# Shaping a minibinder against an anti-sigma factor antagonist

The starting design is a helical minibinder of 81 residues, set against an anti-sigma factor antagonist from Angustibacter sp. Root456. Every structure and outcome here is a computational prediction, and none has been tested in the lab.

Target sequence: MRPDPGVVQVTASGELDAATDELSRALDSAVAGGADRLVVDLLDVTFIDSSVVRDLVLAHRAVSERGGWVRIVYTHHLIKRVIEICGLTQVFPQYPTVAAAISRTPHHSDVNVGGSTRGGAS

Starting design: PNIDEEIEELKKYASKDTVEYISRMLKKMPESEKQRKELDKLLNKLKELMKKYSSSEKPEQNIDFQLDLLDFISELEKANQ

Modelled complex:
């Protein structure tokens, strides 16, 4: 059984805002590199602002235009609240783990995907 | 421009959480002549945003609308600093 091929993972940590461009650069690189399936792991992120949400939406648009998806992984309540305020809950449903995001098992599901959570195909 | 009028119209375009947040942020802007001009500019921008997407059947599912709304929210947050 092999992992889901073509999944690119971008991981960030801490507090992210307009002054933090590391996530934006990583998203741009993944999109430019042809990512069709992009997981953005925000489990170690405690805050995002509307500029970070905008970057996620831009990546979502670019990937969706070529038939792919972007899923974000978060559990922190402040991230959930910002996504709700921005009206993006349907675009970015909550995934509690990378494995759940790859299997499309949102937070309220009790189904877990076993196996590798490595980024990208190999 | 009138806050309550624009907020009532916004309900046709955005989720309840978004509408409530924008309403609260607009209503708490300071009451000075300078801030009234800023509020009028923001209300006109919100009106033009909604007009731009007035023919959209489901604007909350339109990615370009969502991006424009995020830009508006960011500007509103800066005005309340």
């Amino acid at each position: 059984m092999r992992p889901d091929p073509g999944v690119v993972q971008v991981t960030a940590s801490g507090e992210l805002d307009a002054a933090t461009d590391e996530l934006s650069r990583a998203l741009d690189s993944a999109v430019a590199g042809g990512a069709d399936r992009l997981v953005v792991d925000l489990l170690d992120v405690t805050f995002i602002d509307s500029s970070v949400v905008r970057d996620l939406v831009l990546a979502h648009r670019a990937v969706s235009e070529r038939g792919g998806w972007v899923r974000i992984v978060y559990t922190h309540h402040l991230i959930k609240r910002v996504i709700e305020i921005c009206g993006l809950t349907q675009v970015f449903p909550q995934y509690p783990t990378v494995a759940a995001a790859i299997s499309r098992t949102p937070h309220h599901s009790d189904v877990n995907v076993g196996g590798s959570t490595r980024g990208g195909a190999s | 421009p009138n806050i309550d009028e624009e907020i009532e119209e916004l309900k046709k375009y955005a989720s309840k959480d978004t509408v409530e947040y924008i309403s609260r942020m607009l209503k708490k802007m300071p009451e000075s002549e300078k801030q009234r001009k800023e509020l009028d500019k923001l209300l006109n921008k919100l009106k033009e945003l909604m007009k731009k997407y007035s023919s959209s059947e489901k604007p909350e599912q339109n990615i370009d609308f969502q991006l424009d709304l995020l830009d508006f929210i960011s500007e509103l947050e800066k005005a309340n600093q």

The binder meets the target with its second and fourth helices. On helix 4, Ile63, Leu67 and Leu70 cover a largely hydrophobic patch that includes the target's Val53, Val57, Leu58 and Cys86. Alongside them, Asp64 and Asp71 form salt bridges with the target's Arg61 and Arg54, respectively. From helix 2, Asp17, Thr18 and Tyr21 reach the stretch of target between Arg81 and Gly87.

Each trial makes substitutions in the current lead, the best binder design so far, and is compared with it.

## Trial 1: Glu38Ser and Met50Phe

Both positions lie on helix 3, and neither keeps up any contact with the target. The variant is about as good a predicted binder as the starting design, which remains the current lead. The new side chains also stay out of the interface, probably explaining why so little changes.

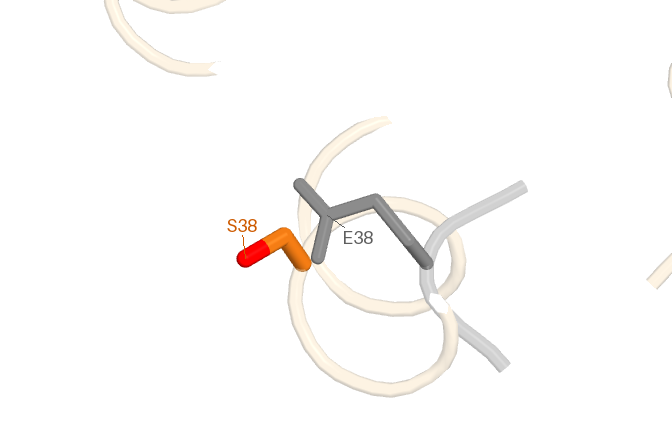
Glu38Ser, with the old side chain gray and the new one orange; target residues, blue in these close-ups, are too distant to appear here. Each close-up shows one of several predicted models, with close polar atoms joined by dashes; the discussion ignores those that don't recur across predictions.

## Trial 2: Leu67Arg and Asp71Glu

Leu67 rests on the target's Val57 and Leu58, while Asp71 pairs with its Arg54. The result is a far poorer predicted binder that cannot be placed reliably on the target. A positive charge plausibly suits neither the hydrophobic patch nor the arginines beside it, though the longer acid at 71 may contribute.

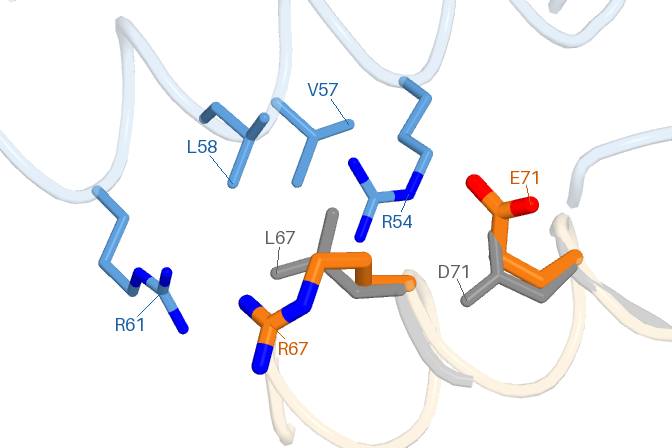
Leu67Arg and Asp71Glu, overlaid on the earlier pose, with target Arg54, Val57, Leu58 and Arg61.

## Trial 3: Leu67Phe, Leu70Phe and Glu77Leu

Leu67 covers the target's Val57 and Leu58, Leu70 meets its Val53, Arg54 and Cys86, and Glu77 grazes its Ser50. Together the substitutions give a much poorer predicted binder, with no dependable binding arrangement. Two aromatic rings may be too bulky here, but their effect cannot be separated from that of Glu77Leu.

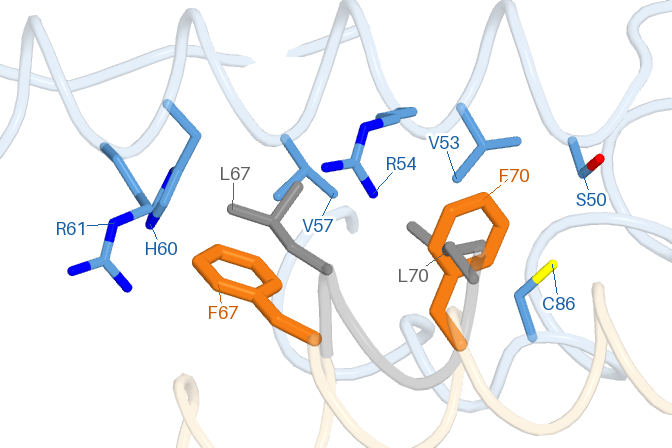
Leu70Phe and Leu67Phe among target residues including Val53, Arg54, Val57 and Cys86.

## Trial 4: Asp17Trp

On helix 2, Asp17 forms a salt bridge with the target's Arg81 and lies against its similarly charged Glu84. Tryptophan here makes a poorer predicted binder. It still touches Glu84 and removes the repulsion, but that apparently does not make up for the lost salt bridge or the added bulk.

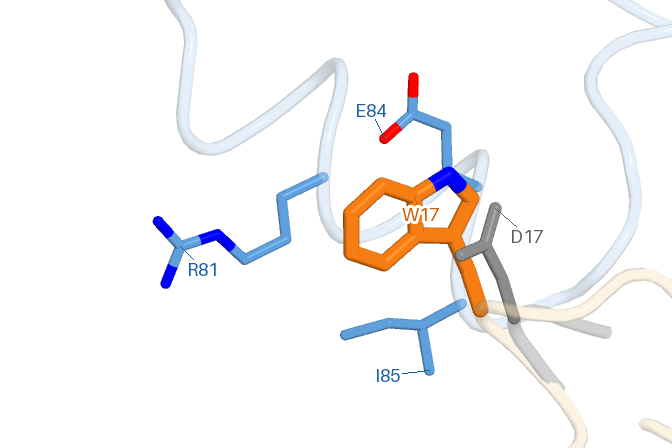
Asp17Trp beside target Arg81, Glu84 and Ile85.

## Trial 5: Asp64His and Leu70Lys

Asp64 pairs with the target's Arg61, and Leu70 sits among its Val53, Arg54 and Cys86. This variant is a far poorer predicted binder, and its position on the target is uncertain. Giving up the acid could be responsible, as could pushing a charged lysine into a greasy site beside an arginine.

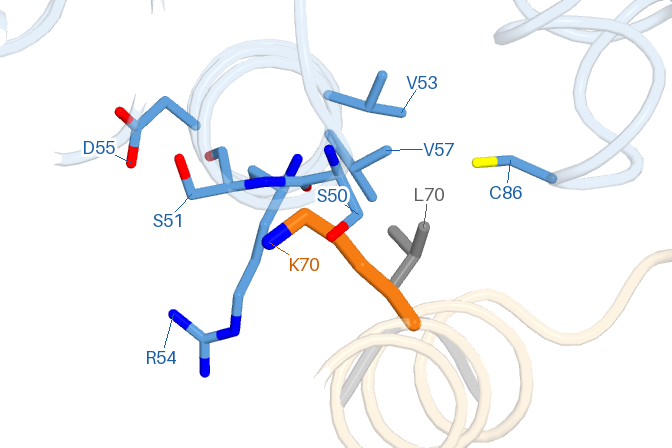
Leu70Lys, overlaid on the earlier pose, near target Val53, Arg54, Val57 and Cys86.

## Trial 6: Tyr21Asp

Tyr21, on helix 2, leans against the target's Ile85. With aspartate in its place, the design is a much poorer predicted binder. Asp21 still reaches Ile85, but Asp17 loses its salt bridge to the target's Arg81, and Leu70 loses touch with the target's Arg54. The large ring probably covers Ile85 better than a small acid can, and may help seat both helices.

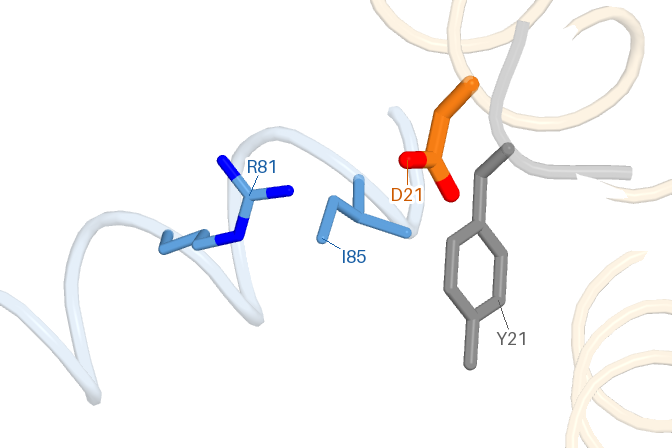
Tyr21Asp with target Arg81 and Ile85.

## Trial 7: Pro30Ser and Leu67Val

Pro30, on helix 2, has no lasting contact with the target, whereas Leu67 spans the target's Val57 and Leu58. The pair yields a poorer predicted binder. Val67 keeps Val57 but no longer reaches Leu58, suggesting that valine is too short, although Pro30Ser may play a part.

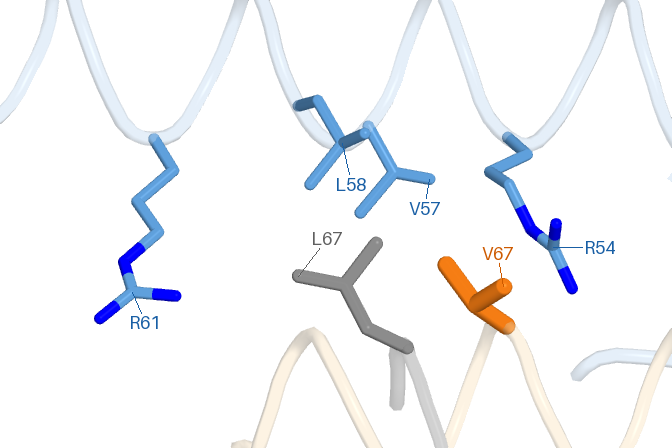
Leu67Val facing target Arg54, Val57, Leu58 and Arg61.

## Trial 8: Gln66Leu and Leu67Phe

On helix 4, Gln66 touches Leu88 in a target loop, and Leu67 lies on the target's Val57 and Leu58. The outcome is a poorer predicted binder. Leu66 stays on Leu88, while Phe67 keeps the old partners and adds the target's Arg54 and Arg61. Touching more residues need not mean fitting better, and the contacts do not explain this decline.

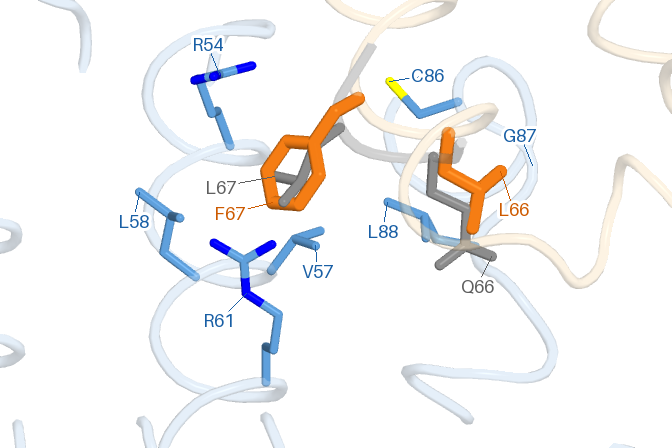
Leu67Phe and Gln66Leu with target Arg54, Val57, Leu58, Arg61 and Leu88.

## Trial 9: Leu67Asp and Leu70Ile

These leucines share the central patch, Leu67 over the target's Val57 and Leu58, and Leu70 over its Val53, Arg54 and Cys86. Replacing both gives a far poorer predicted binder. Asp67 trades hydrophobic contact for a salt bridge with the target's Arg61, and Ile70 touches the target's Val53, Cys86 and Leu88. Lost packing at 67 seems the likelier cause, though this trial does not isolate it.

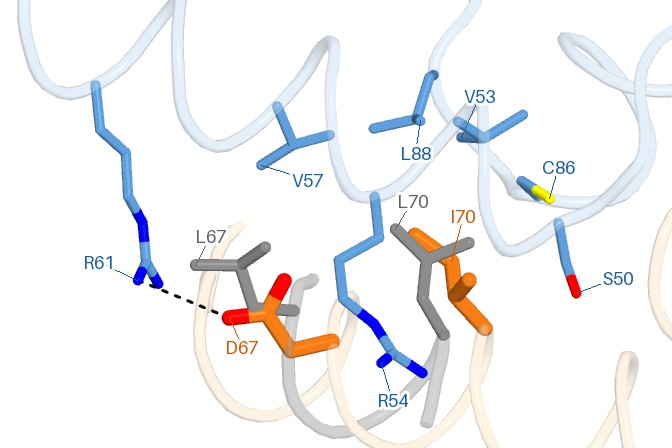
Leu70Ile and Leu67Asp near target Val53, Val57, Arg61, Cys86 and Leu88.

## Trial 10: Pro30Ala, Leu43Lys and Gln66Leu

Pro30 on helix 2 and Leu43 on helix 3 lie outside the interface, while Gln66 touches the target's Leu88. This design is a better predicted binder and becomes the current lead, carrying all three substitutions forward.

Leu66 gives Leu88 a hydrophobic partner, and Ala30 and Lys43 form no persistent target contacts. The leucine pairing is an appealing explanation, but Gln66Leu was also part of the setback in trial 8. The other two substitutions may help through the binder's own fold, so none can take sole credit.

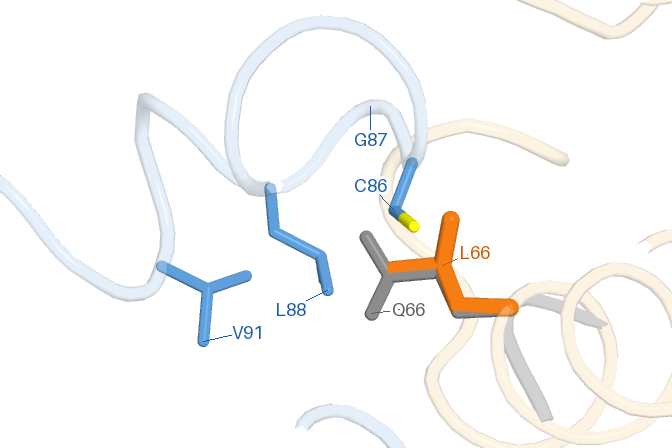
Gln66Leu beside target Cys86, Gly87, Leu88 and Val91.

## Trial 11: Asp17Arg and Thr18Lys

Asp17 pairs with the target's Arg81 next to Glu84, and Thr18 hydrogen-bonds to the target backbone at Ile85 and Gly87. A much poorer predicted binder results, with no trustworthy placement. Two positive charges may be repelled by Arg81, and a long lysine is unlikely to reproduce threonine's close backbone bonds.

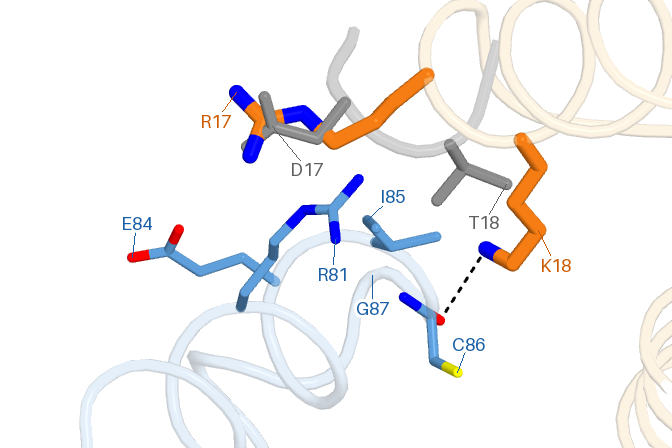
Thr18Lys and Asp17Arg with target Arg81, Glu84, Ile85 and Gly87.

## Trial 12: Ile73Arg and Glu77Asn

Toward the end of helix 4, Ile73 brushes the target's Ser50, Ile85 and Cys86, and Glu77 just reaches Ser50. The variant is a far poorer predicted binder. Arg73 presses against Ile85 and Cys86, Asn77 has no regular partner, and Leu70 loses a contact it makes with the target's Val57 in the current lead. A long, charged side chain on this nonpolar surface may shift the helix, though either substitution could matter.

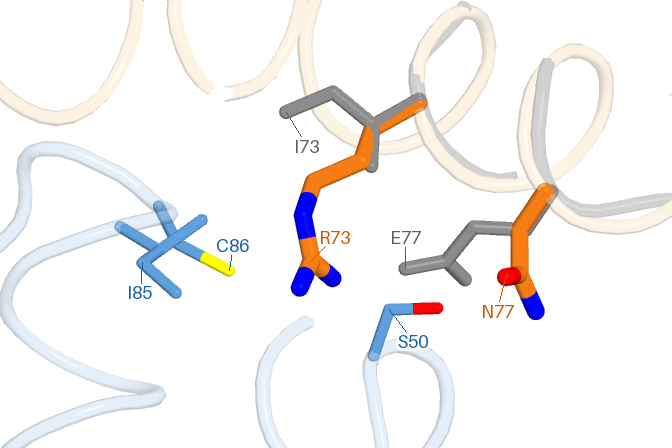
Ile73Arg and Glu77Asn, with the old binder overlaid on the new pose, near target Ser50, Ile85 and Cys86.

## Trial 13: Tyr21Leu, Ile73Thr and Ser74Ala

Tyr21 rests on the target's Ile85, Ile73 lightly touches its Ser50, Ile85 and Cys86, and Ser74 hydrogen-bonds to Ser50. Changing all three produces a much poorer predicted binder whose position is unresolved. Less nonpolar cover for Ile85 and the missing hydroxyl at 74 are both plausible causes.

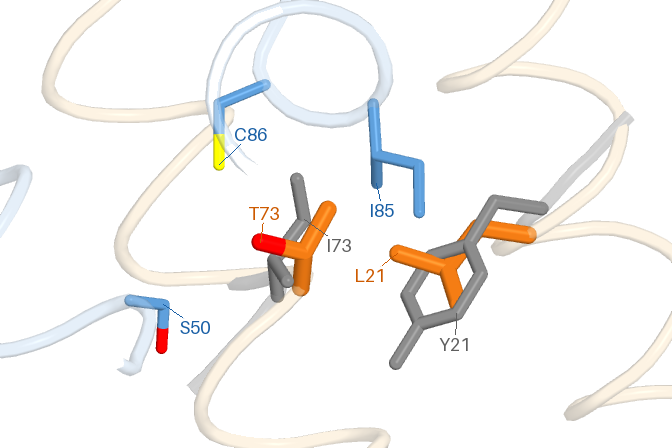
Tyr21Leu and Ile73Thr, overlaid on the earlier pose, with target Ser50, Ile85 and Cys86.

## Trial 14: Leu67Glu

In the current lead, Leu67 contacts the target's Arg54, Val57 and Leu58. This substitution alone makes a far poorer predicted binder. Glu67 keeps Val57 and gains a salt bridge with the target's Arg61, but lets go of Arg54 and Leu58. As with aspartate in trial 9, a charge pair appears to be a poor exchange for leucine's hydrophobic fit.

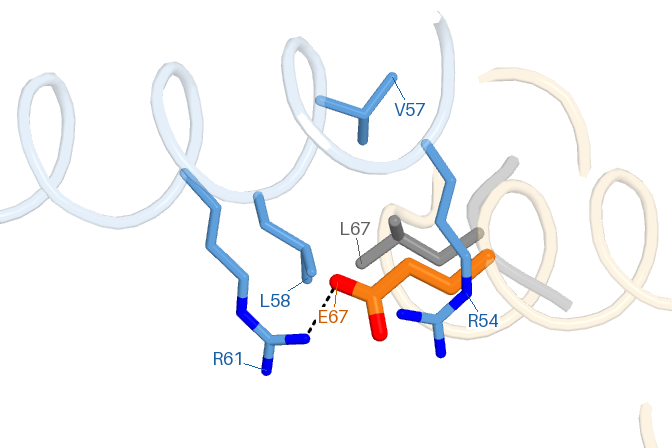
Leu67Glu against target Arg54, Val57, Leu58 and Arg61.

## Trial 15: Thr18Ser and Phe72Leu

Thr18 hydrogen-bonds to the target backbone at Ile85 and Gly87, while Phe72, on helix 4, is outside the interface. The combination is a better predicted binder, and both substitutions join the current lead.

Ser18 preserves the backbone bonds, Leu72 stays clear of the target, and the binder's Ile63 gains a contact with the target's Val91. The smaller side chains may let the binder settle differently, but which one matters is unknown.

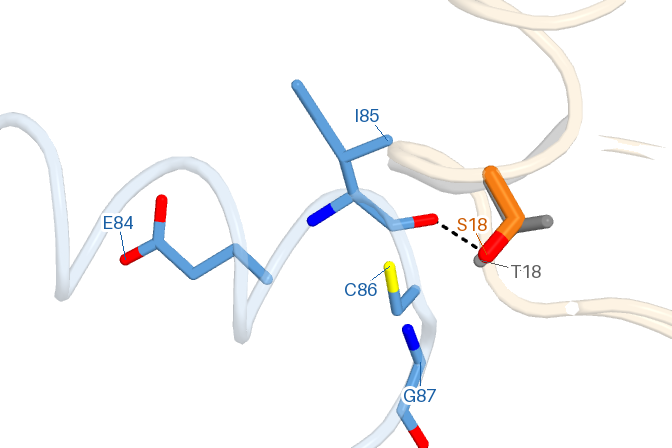
Thr18Ser beside target Glu84, Ile85, Cys86 and Gly87.

## Trial 16: Asp64Val, Leu67Phe and Ile73Val

Asp64 pairs with the target's Arg61, Leu67 now touches its Val57, Leu58 and Arg61, and Ile73 skims its Ser50, Ile85 and Cys86. The design comes out a much poorer predicted binder and cannot be docked with confidence. Valine at 64 cannot form the salt bridge, which may be costly. Every variant with Phe67 has also fared worse, though always alongside other substitutions.

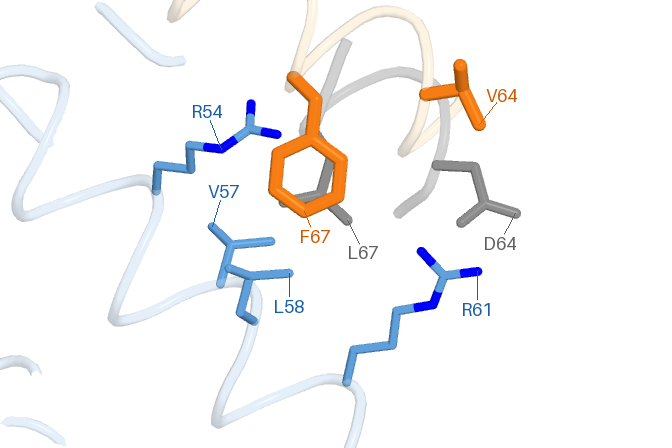
Leu67Phe and Asp64Val with target Arg54, Val57, Leu58 and Arg61.

## Trial 17: Leu70Ile

Leu70 is nestled against the target's Val53, Arg54, Val57 and Cys86. Isoleucine gives a better predicted binder, which becomes the current lead.

Ile70 exchanges Val57 for the target's Ser50 and keeps the other partners, while the binder's Ile73 now settles onto the target's Ile85 and Cys86. Moving the side chain's branch point probably improves the fit without changing size or polarity. This also points to Leu67Asp as the likely problem in trial 9, although the current lead was different then.

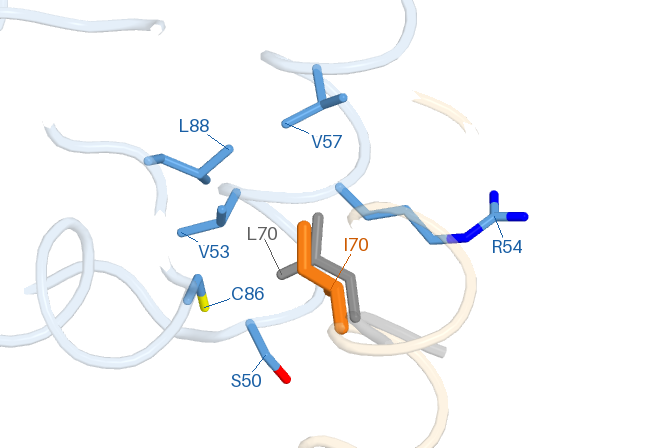
Leu70Ile among target Ser50, Val53, Arg54, Val57, Cys86 and Leu88.

## The final design

The best design overall carries Thr18Ser, Pro30Ala, Leu43Lys, Gln66Leu, Leu70Ile and Phe72Leu. It is a far better predicted binder than the starting design, and its interface is modelled with confidence.

Final sequence: PNIDEEIEELKKYASKDSVEYISRMLKKMAESEKQRKELDKLKNKLKELMKKYSSSEKPEQNIDFLLDLIDLISELEKANQ

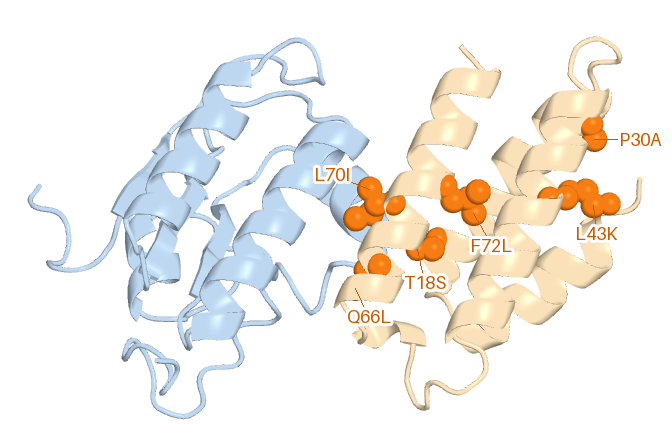
The final complex, with the target pale blue, the binder pale orange and the side chains that differ from the start as orange spheres.

## What this target wants from a binder

The predictions favor a strip of medium-sized aliphatic side chains along binder helix 4. At its center, Leu67 covers the target's Val57 and Leu58, and Ile70 fits among its Ser50, Val53, Arg54 and Cys86. Ile63, Leu66 and Ile73 extend the strip toward the target's Val91, Leu88 and Ile85, respectively.

Polar residues belong around the rim. The best model keeps Asp64 and Asp71 opposite the target's Arg61 and Arg54, with Ser74 and Glu77 hydrogen-bonding to its Ser50, although none of these was varied alone. On helix 2, the predictions favor a small hydroxyl side chain at 18 for the target backbone and tyrosine at 21 over the target's Ile85. Aspartate is preferred to tryptophan at 17, even though its salt bridge is absent from the final model.

The predictions argue against charge at binder positions 21 and 67, even when an acid at 67 gains a salt bridge. Less directly, from trials with several substitutions, they also disfavor charge at 70 or 73, a basic pair at 17 and 18, a shorter side chain at 67, and aromatic rings in the middle of the aliphatic strip.